# Reading an antibody interface with L-rhamnose mutarotase

The target, a bacterial L-rhamnose mutarotase: MPRHCLALDLKDDATAIAEYKRYHVKIWPEVKQSLFDAGIEDMEIYLLGTRMFMIMDVSDSFSLEAKAAADAVNQKVQEWETIMHRFQKQLPQSKADQWWVPMERVFTLAEQ

The starting antibody Fv: VH: QVQLQESGPGLVKPSQTLSLTCSFSGFSVSDVYDVPGWIRQPSGKGLEWLAYILYNDEKFYNPSLKSRLTISKDTSKNQVSLKITSVTAADTAVYFCAREENLAIDYWGQGTLVTVSS VL: DIQMTQSTSSLSASVGDRVTITCRASQRIDGWLAWYQQKPGKAVKLLIYYASKLQSGVPSRFSGSGSGTDYTLTISSLQQEDFATYFCQQYDEPPLTFGQGTKLEIK

Predicted complex (target, then binder):
């Protein structure tokens, strides 16, 4: 099962951190459905200070391009992302409209 | 249908503690999506945000009033309360309870007038 | 704290008029702005959120616009029930702050 790892920051603001966590206790049903429709089979987000790490397991048919296209026409997902951007801080490595940044795998035990 | 109803003392003497209660129906004050809070409007002045309380009992206060404010919730009664200690005439206002959903305040109570007077 | 200024405290208009109410923030708030309607004896009502999005159940004659620090509420054809006080409110950063209100009166 393919694995993707991404990074993003939260704003260094107690209210933003608390609100981000609150929204992720129970995400909107439409957002949840959009993740499964894209072929994301499992996802976790971890927080250390303001730095976040996302790990997700995806189907073999998963495509970042296909997910982006579906999200662009999904009004509820767009509304959710607008709210998330209020709490998030783009990394220095981010492009203008990029939020979650894919991470480079620098080690895998299986190839040792 | 969402309904919010404030209950308060009407009249409070200076230096006493003002206590307000808001009863909610149509949603639970323990709901993760909804954020209960309080706003006031002093006579002839604008609206002033006071506090809100999250599902996990985290509390956020207006810094200018933080030392005198206490917000709490009672999940068994589906109520949120606000206390303001050491009141003065400056605390005379209409007090509104409110609900935030998706950061905007989508429901307000009718408001209850509290007068601080000797 | 972000201060919200509504430069006009009172505005007179007639039924059918196009009305514009302005609001200015002391710093950029990037569209995190709401508009509310307040009538005596009634609960305050959310009209517009995120600067331009119409709240469910609000008539389409209401619209919001603006960016950065300058925002407007527009009523395209004023109705009898629209005579009220209108407040802007920023929710970009705590503490949440409101404009002082613009009272819309019948001419």
């Amino acid at each position: 099962m393919p694995r993707h790892c991404l990074a993003l920051d939260l704003k260094d603001d107690a209210t933003a951190i608390a609100e981000y966590k609150r929204y992720h206790v129970k995400i909107w049903p439409e957002v949840k459905q959009s993740l499964f429709d894209a072929g994301i089979e499992d996802m976790e987000i971890y927080l250390l200070g303001t730095r976040m790490f996302m790990i997700m397991d995806v189907s073999d048919s998963f495509s970042l391009e296909a997910k982006a296209a579906a999200d662009a026409v999904n009004q509820k997902v767009q509304e959710w992302e607008t709210i998330m951007h209020r709490f998030q801080k783009q990394l220095p490595q981010s492009k203008a409209d990029q939020w979650w940044v894919p991470m480079e795998r620098v080690f895998t035990l299986a190839e040792q | 249908q969402v309904q919010l109803q404030e209950s308060g003392p009407g009249l409070v003497k200076p230096s006493q503690t003002l206590s307000l209660t808001c009863s909610f129906s149509g949603f639970s004050v323990s709901d993760v999506y909804d954020v209960p809070g309080w706003i006031r409007q002093p006579s002839g002045k604008g609206l002033e945000w006071l506090a809100y309380i999250l599902y996990n009992d985290e509390k956020f206060y207006n810094p200018s009033l933080k030392s005198r404010l206490t917000i709490s919730k009672d999940t068994s009664k589906n109520q949120v309360s606000l206390k303001i200690t050491s009141v003065t005439a400056a605390d005379t206002a209409v007090y509104f309870c409110a609900r935030e959903e998706n950061l905007a305040i989508d429901y307000w109570g009718q408001g209850t007038l509290v007068t601080v007077s000797s | 704290d972000i201060q919200m200024t509504q430069s006009t405290s009172s505005l007179s208009a007639s039924v059918g008029d196009r009305v514009t109410i302005t609001c200015r923030a002391s710093q950029r708030i990037d569209g995190w702005l709401a508009w509310y309607q307040q009538k005596p004896g009634k609960a305050v009502k959310l009209l517009i959120y995120y600067a331009s999005k119409l709240q469910s159940g609000v008539p389409s004659r209401f619209s919001g616009s603006g960016s950065g620090t300058d925002y407007t509420l527009t009523i395209s054809s004023l109705q009898q029930e629209d005579f009220a006080t209108y407040f802007c409110q920023q929710y970009d950063e705590p503490p949440l702050t409101f404009g002082q209100g613009t009272k819309l009166e019948i001419k």

The site is mostly helical. The heavy chain covers target Thr15, Ala18, Arg22 and Val25 and the loop from Lys26 to Trp28. The light chain also touches Thr15, and the two chains share a second helical patch at target Thr82, Ile83, Arg86 and Phe87.

All structures and binding outcomes here are computed, and none is measured. Numbering runs sequentially along each chain. Each variant is made from the parent, the best design so far, and compared with it.

## Lysine in place of light-chain Tyr50

Q: Tyr50, in CDR-L2, rests against target Thr82. Is lysine predicted to undermine what the parent does well?

A: Yes, predicted binding weakens, and the parent stays. The variant has no reliable modelled pose, but a flexible, charged chain probably covers the threonine less well than a ring.

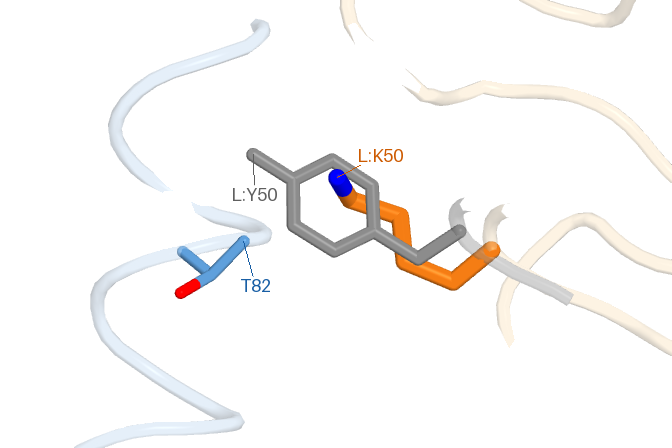
Lysine in place of light-chain Tyr50 near target Thr82, with the old side chain gray, the new one orange and the target's residues blue. Each close-up shows one of several predicted models, with close polar atoms joined by dashes; the discussion ignores those that don't recur across predictions.

## Glycine in place of heavy-chain Tyr33, phenylalanine in place of heavy-chain Asn102

Q: Tyr33, in CDR-H1, lies against target Lys26 and Trp28 and hydrogen-bonds to the backbone of Lys26 and Ile27, while its own backbone bonds to Arg22. Asn102, in CDR-H3, grazes target Tyr23, Trp28 and Ile83. True or false: this variant would outperform the parent.

A: False, it is predicted to underperform badly, and both edits are dropped. No dependable pose emerges. Losing one ring or crowding in another could be responsible.

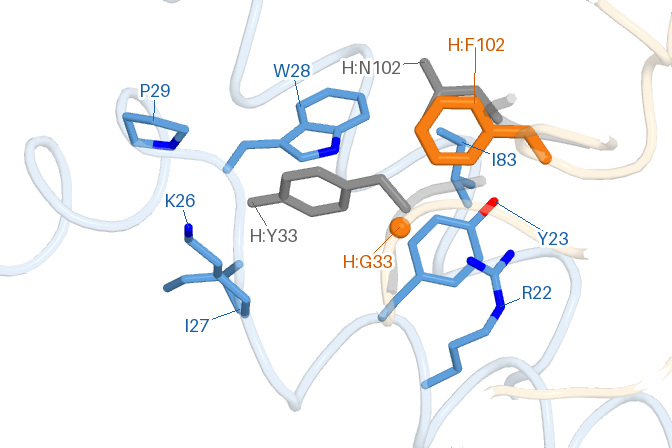
Glycine in place of heavy-chain Tyr33 and phenylalanine in place of heavy-chain Asn102, near target Arg22, Tyr23, Lys26, Trp28 and Ile83.

## Glutamine in place of heavy-chain Tyr33, leucine in place of heavy-chain Phe60

Q: Tyr33 meets the target's loop, and Phe60, in CDR-H2, covers target Thr15 and Ala18. How would you characterise the effect of these edits?

A: Very unfavourable: predicted binding suffers greatly, and neither is kept. The binder's placement becomes uncertain. Both edits remove aromatic surface, a plausible cost that cannot be divided between them.

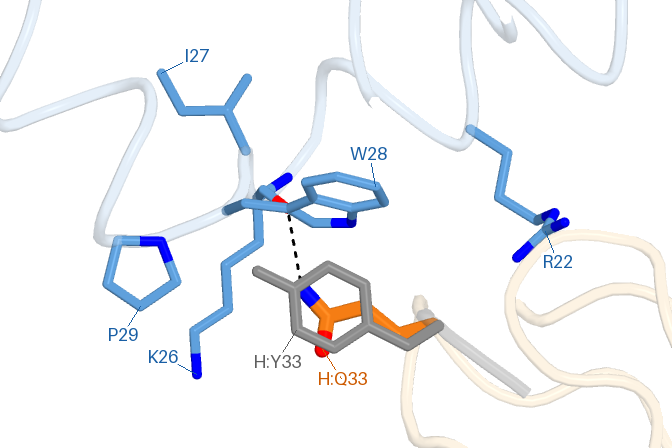
Glutamine in place of heavy-chain Tyr33, near target Arg22 and Lys26 through Pro29.

## Methionine in place of heavy-chain Asn102

Q: Asn102 only brushes target Tyr23, Trp28 and Ile83. True or false: with methionine here, the antibody is no longer expected to bind as well as the parent.

A: True, it is predicted to bind far less well, so asparagine stays. There is no trustworthy pose to inspect, but the position may need a short, polar side chain.

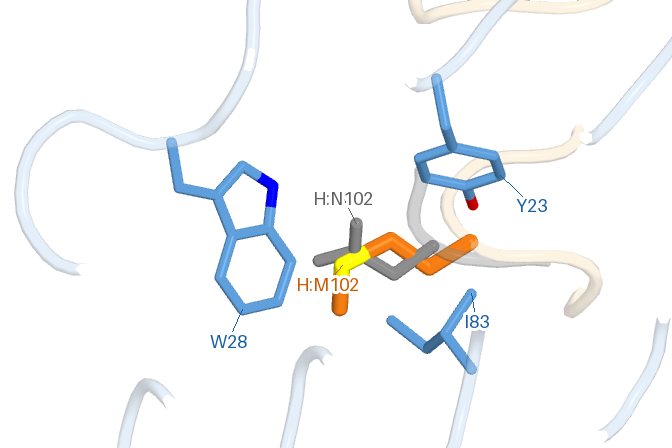
Methionine in place of heavy-chain Asn102, near target Tyr23, Trp28 and Ile83.

## Valine in place of heavy-chain Leu54

Q: Leu54, in CDR-H2, makes glancing contact with target Ala18, Glu19 and Arg22. Does valine undermine the parent's predicted binding?

A: Yes, severely, and leucine is retained. The pose is unresolved, and such light contacts do not explain so large a loss. Valine branches nearer the backbone and might distort the binder's loop.

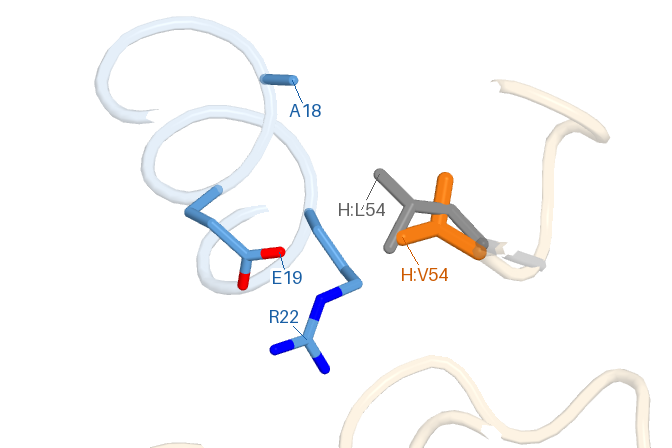
Valine in place of heavy-chain Leu54, overlaid on the parent's pose near target Ala18, Glu19 and Arg22.

## Isoleucine in place of heavy-chain Tyr33

Q: Tyr33 offers a ring to target Lys26 and Trp28 and a hydroxyl to that loop's backbone. True or false: the isoleucine variant would outperform the parent.

A: False, it is predicted to underperform and is set aside. Its contacts cannot be assigned reliably. Hydrophobic bulk alone seems a poor substitute for tyrosine's reach, flat face and polar tip.

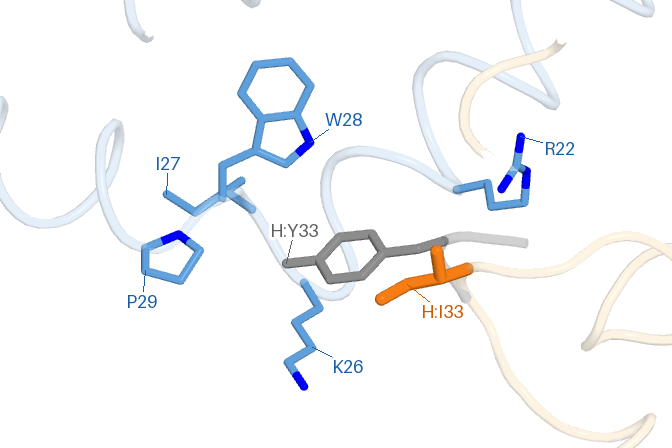
Isoleucine in place of heavy-chain Tyr33, near target Arg22 and Lys26 through Pro29.

## Glutamate in place of light-chain Trp32

Q: Trp32, in CDR-L1, spans target Thr82, Ile83 and Arg86. How would you characterise glutamate's effect?

A: Very unfavourable: predicted binding falls sharply, and the parent stands. No convincing pose is found. Glutamate could in principle pair with Arg86, but it probably cannot replace a broad ring over nonpolar surface.

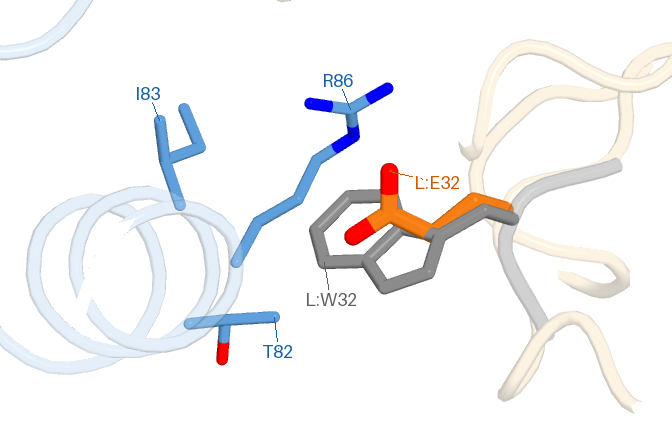
Glutamate in place of light-chain Trp32, overlaid on the parent's pose near target Thr82, Ile83 and Arg86.

## Serine in place of light-chain Tyr91, tyrosine in place of light-chain Pro94

Q: In CDR-L3, the backbone of Tyr91 hydrogen-bonds to target Arg86, and Pro94 touches target Thr15. True or false: with these edits, the antibody is no longer expected to bind as well as the parent.

A: False; it is predicted to bind far better and becomes the parent. Ser91 keeps the backbone bond, and Tyr94 still meets Thr15. Heavy-chain Phe60 now reaches target Glu19, although heavy-chain Glu100 also sits near that like charge. The interface may have settled into a better fit, but neither edit can be credited alone.

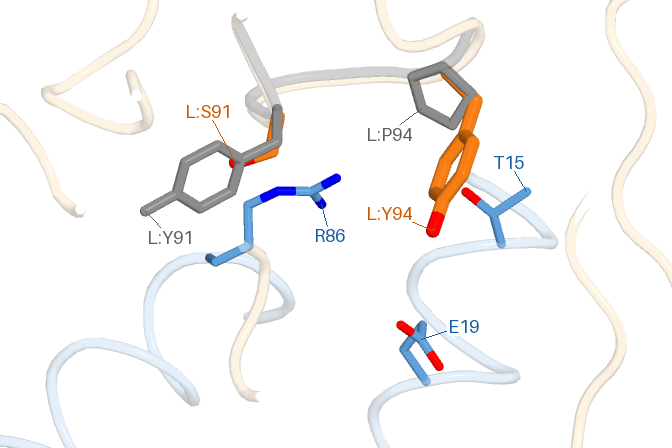
Serine in place of light-chain Tyr91 and tyrosine in place of light-chain Pro94, with target Thr15, Glu19 and Arg86.

## Phenylalanine in place of heavy-chain Tyr55

Q: Tyr55, in CDR-H2, leans on target Arg22 and Val25. Is phenylalanine predicted to undermine what the parent does well?

A: Yes, modelled binding weakens, so tyrosine stays. Phenylalanine touches the same residues. The missing hydroxyl apparently matters, though the contacts do not show why.

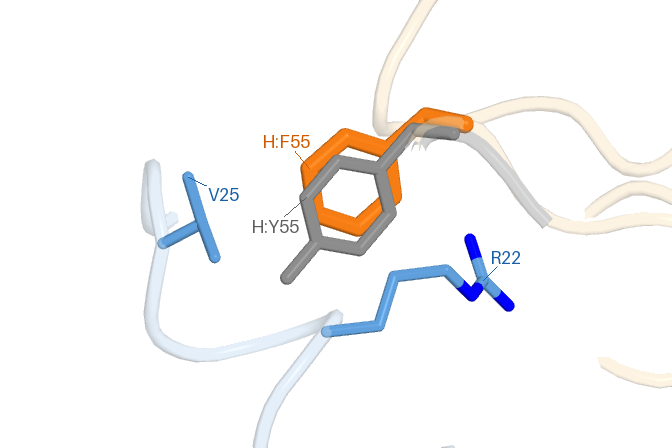
Phenylalanine in place of heavy-chain Tyr55, near target Arg22 and Val25.

## Serine in place of light-chain Trp32

Q: Trp32 still covers target Thr82, Ile83 and Arg86. True or false: the serine variant would outperform the parent.

A: False, it is predicted to underperform and is not kept. Serine touches and hydrogen-bonds to Arg86 but loses Thr82 and Ile83, while heavy-chain Leu103 and light-chain Tyr50 pick up Ile83. As with glutamate, a polar group seems not to repay the lost ring.

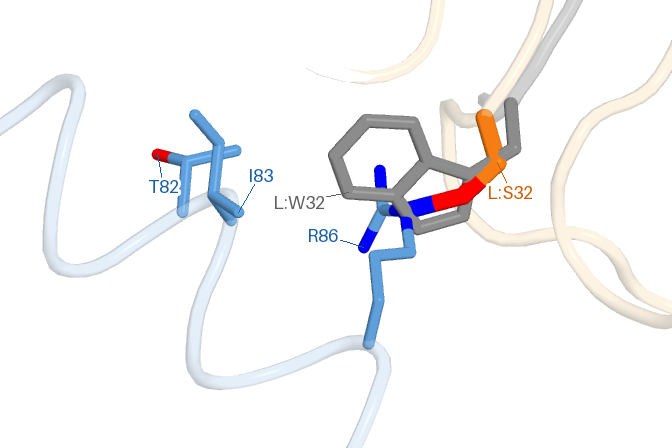
Serine in place of light-chain Trp32, near target Thr82, Ile83 and Arg86.

## Isoleucine in place of heavy-chain Glu58

Q: Glu58, in CDR-H2, scarcely reaches target Ala18. How would you characterise isoleucine's effect?

A: Favourable: predicted binding improves, and this variant becomes the parent. Ile58 nestles against Ala18, whose methyl group likely suits a hydrocarbon neighbour better than a charged one.

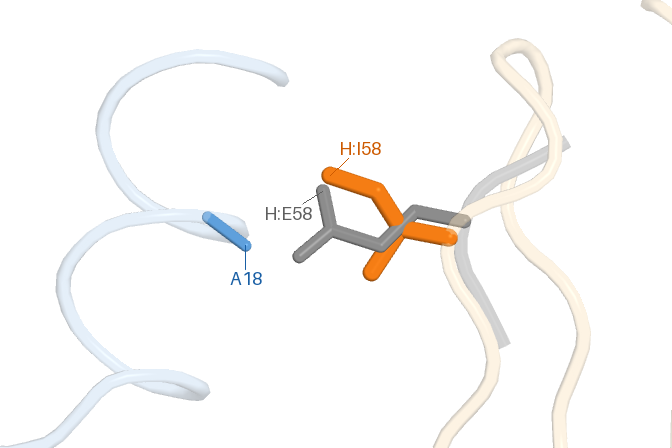
Isoleucine in place of heavy-chain Glu58, near target Ala18.

## Leucine in place of heavy-chain Asn102, glutamine in place of light-chain Ser91

Q: In this parent, Asn102 hydrogen-bonds to target Tyr23 and contacts Ile83, while Ser91's backbone bonds to target Arg86. True or false: with both edits, the antibody is no longer expected to bind as well.

A: True, predicted binding is far weaker, and both are dropped. No reliable pose results. Leucine cannot make asparagine's side-chain bond, and the loss echoes the methionine variant, but glutamine may contribute too.

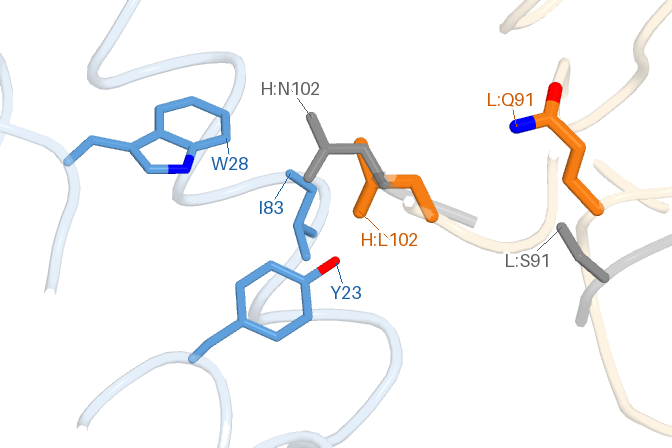
Leucine in place of heavy-chain Asn102 and glutamine in place of light-chain Ser91, with target Tyr23, Trp28 and Ile83.

## Aspartate in place of heavy-chain Val32

Q: Val32, in CDR-H1, sits against target Arg22 and Val25, with a backbone hydrogen bond to Arg22. Does aspartate undermine the parent's predicted binding?

A: Yes, greatly, so valine remains. The pose is uncertain. Despite the nearby arginine, burying a charge beside Val25 is probably costly.

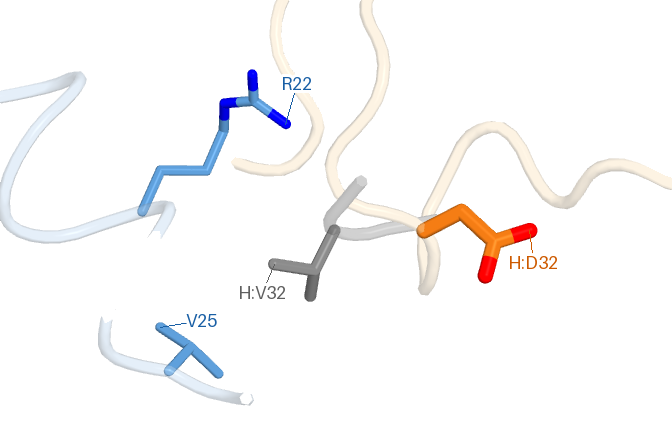
Aspartate in place of heavy-chain Val32, near target Arg22 and Val25.

## Tyrosine in place of heavy-chain Asp34

Q: Asp34, in CDR-H1, just grazes target Arg22. True or false: the tyrosine variant would outperform the parent.

A: True, it is predicted to bind better and becomes the parent. Tyr34 also only grazes Arg22. Heavy-chain Leu54 settles against target Ala18, while heavy-chain Tyr33 loses its bond to the backbone of target Lys26. These contacts do not clearly explain the gain, which may be indirect.

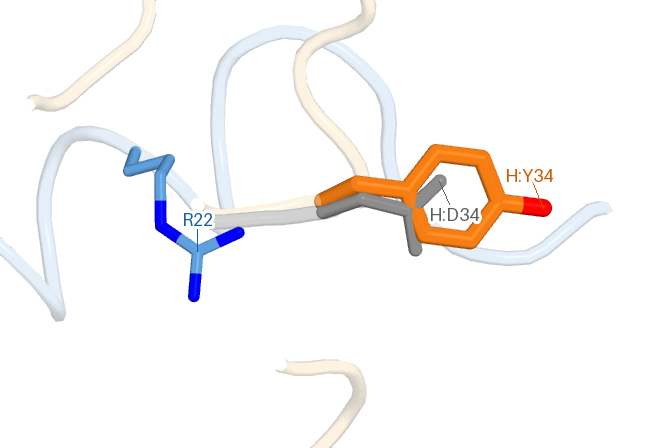
Tyrosine in place of heavy-chain Asp34, near target Arg22.

## Lysine in place of heavy-chain Tyr55

Q: Tyr55 lies across target Arg22 and Val25. How would you characterise lysine's effect?

A: Very unfavourable: predicted binding drops steeply, and the parent stays. The variant cannot be placed with confidence. Lysine removes the ring as well as the hydroxyl, and its charge may repel Arg22.

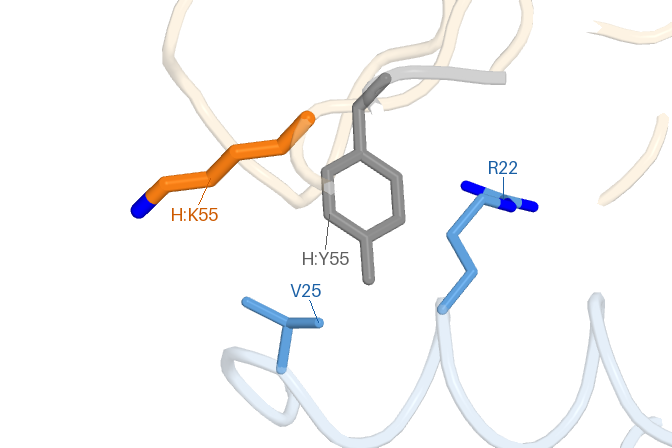
Lysine in place of heavy-chain Tyr55, near target Arg22 and Val25.

## What this target wants from a binder

The best design overall: VH: QVQLQESGPGLVKPSQTLSLTCSFSGFSVSDVYYVPGWIRQPSGKGLEWLAYILYNDIKFYNPSLKSRLTISKDTSKNQVSLKITSVTAADTAVYFCAREENLAIDYWGQGTLVTVSS VL: DIQMTQSTSSLSASVGDRVTITCRASQRIDGWLAWYQQKPGKAVKLLIYYASKLQSGVPSRFSGSGSGTDYTLTISSLQQEDFATYFCQQSDEYPLTFGQGTKLEIK

It carries light-chain Ser91 and Tyr94 and heavy-chain Tyr34 and Ile58. Its interface is modelled with confidence, and it is predicted to bind far better than the start.

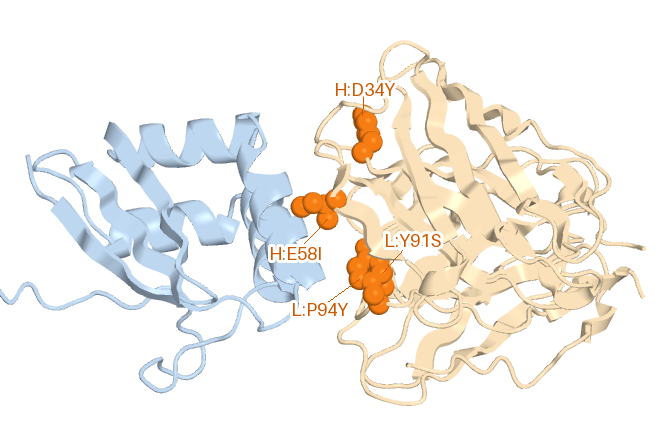
The whole final complex, with the target pale blue, the binder pale orange and the side chains that differ from the start as orange spheres.

Around target Arg22, Val25 and the adjoining loop, the predictions favour nonpolar heavy-chain Val32 and tyrosines at heavy-chain positions 33, 34 and 55. Target Ala18 suits the hydrophobic cover of heavy-chain Leu54, Ile58 and Phe60. Beside target Tyr23, the small, polar heavy-chain Asn102 is preferred.

Across target Thr82, Ile83 and Arg86, the predictions favour the rings of light-chain Trp32 and Tyr50, with heavy-chain Leu103 alongside. Light-chain Ser91 and Asp92 hold Arg86 through their backbones. Ser91 is favoured as a pair with light-chain Tyr94, which meets target Thr15.

The predictions argue against trading contacting rings or heavy-chain Val32 for charged side chains, even beside an opposite charge. They also disfavour shortening heavy-chain Leu54, removing the hydroxyl of heavy-chain Tyr55, and putting a larger hydrophobic residue in place of heavy-chain Asn102.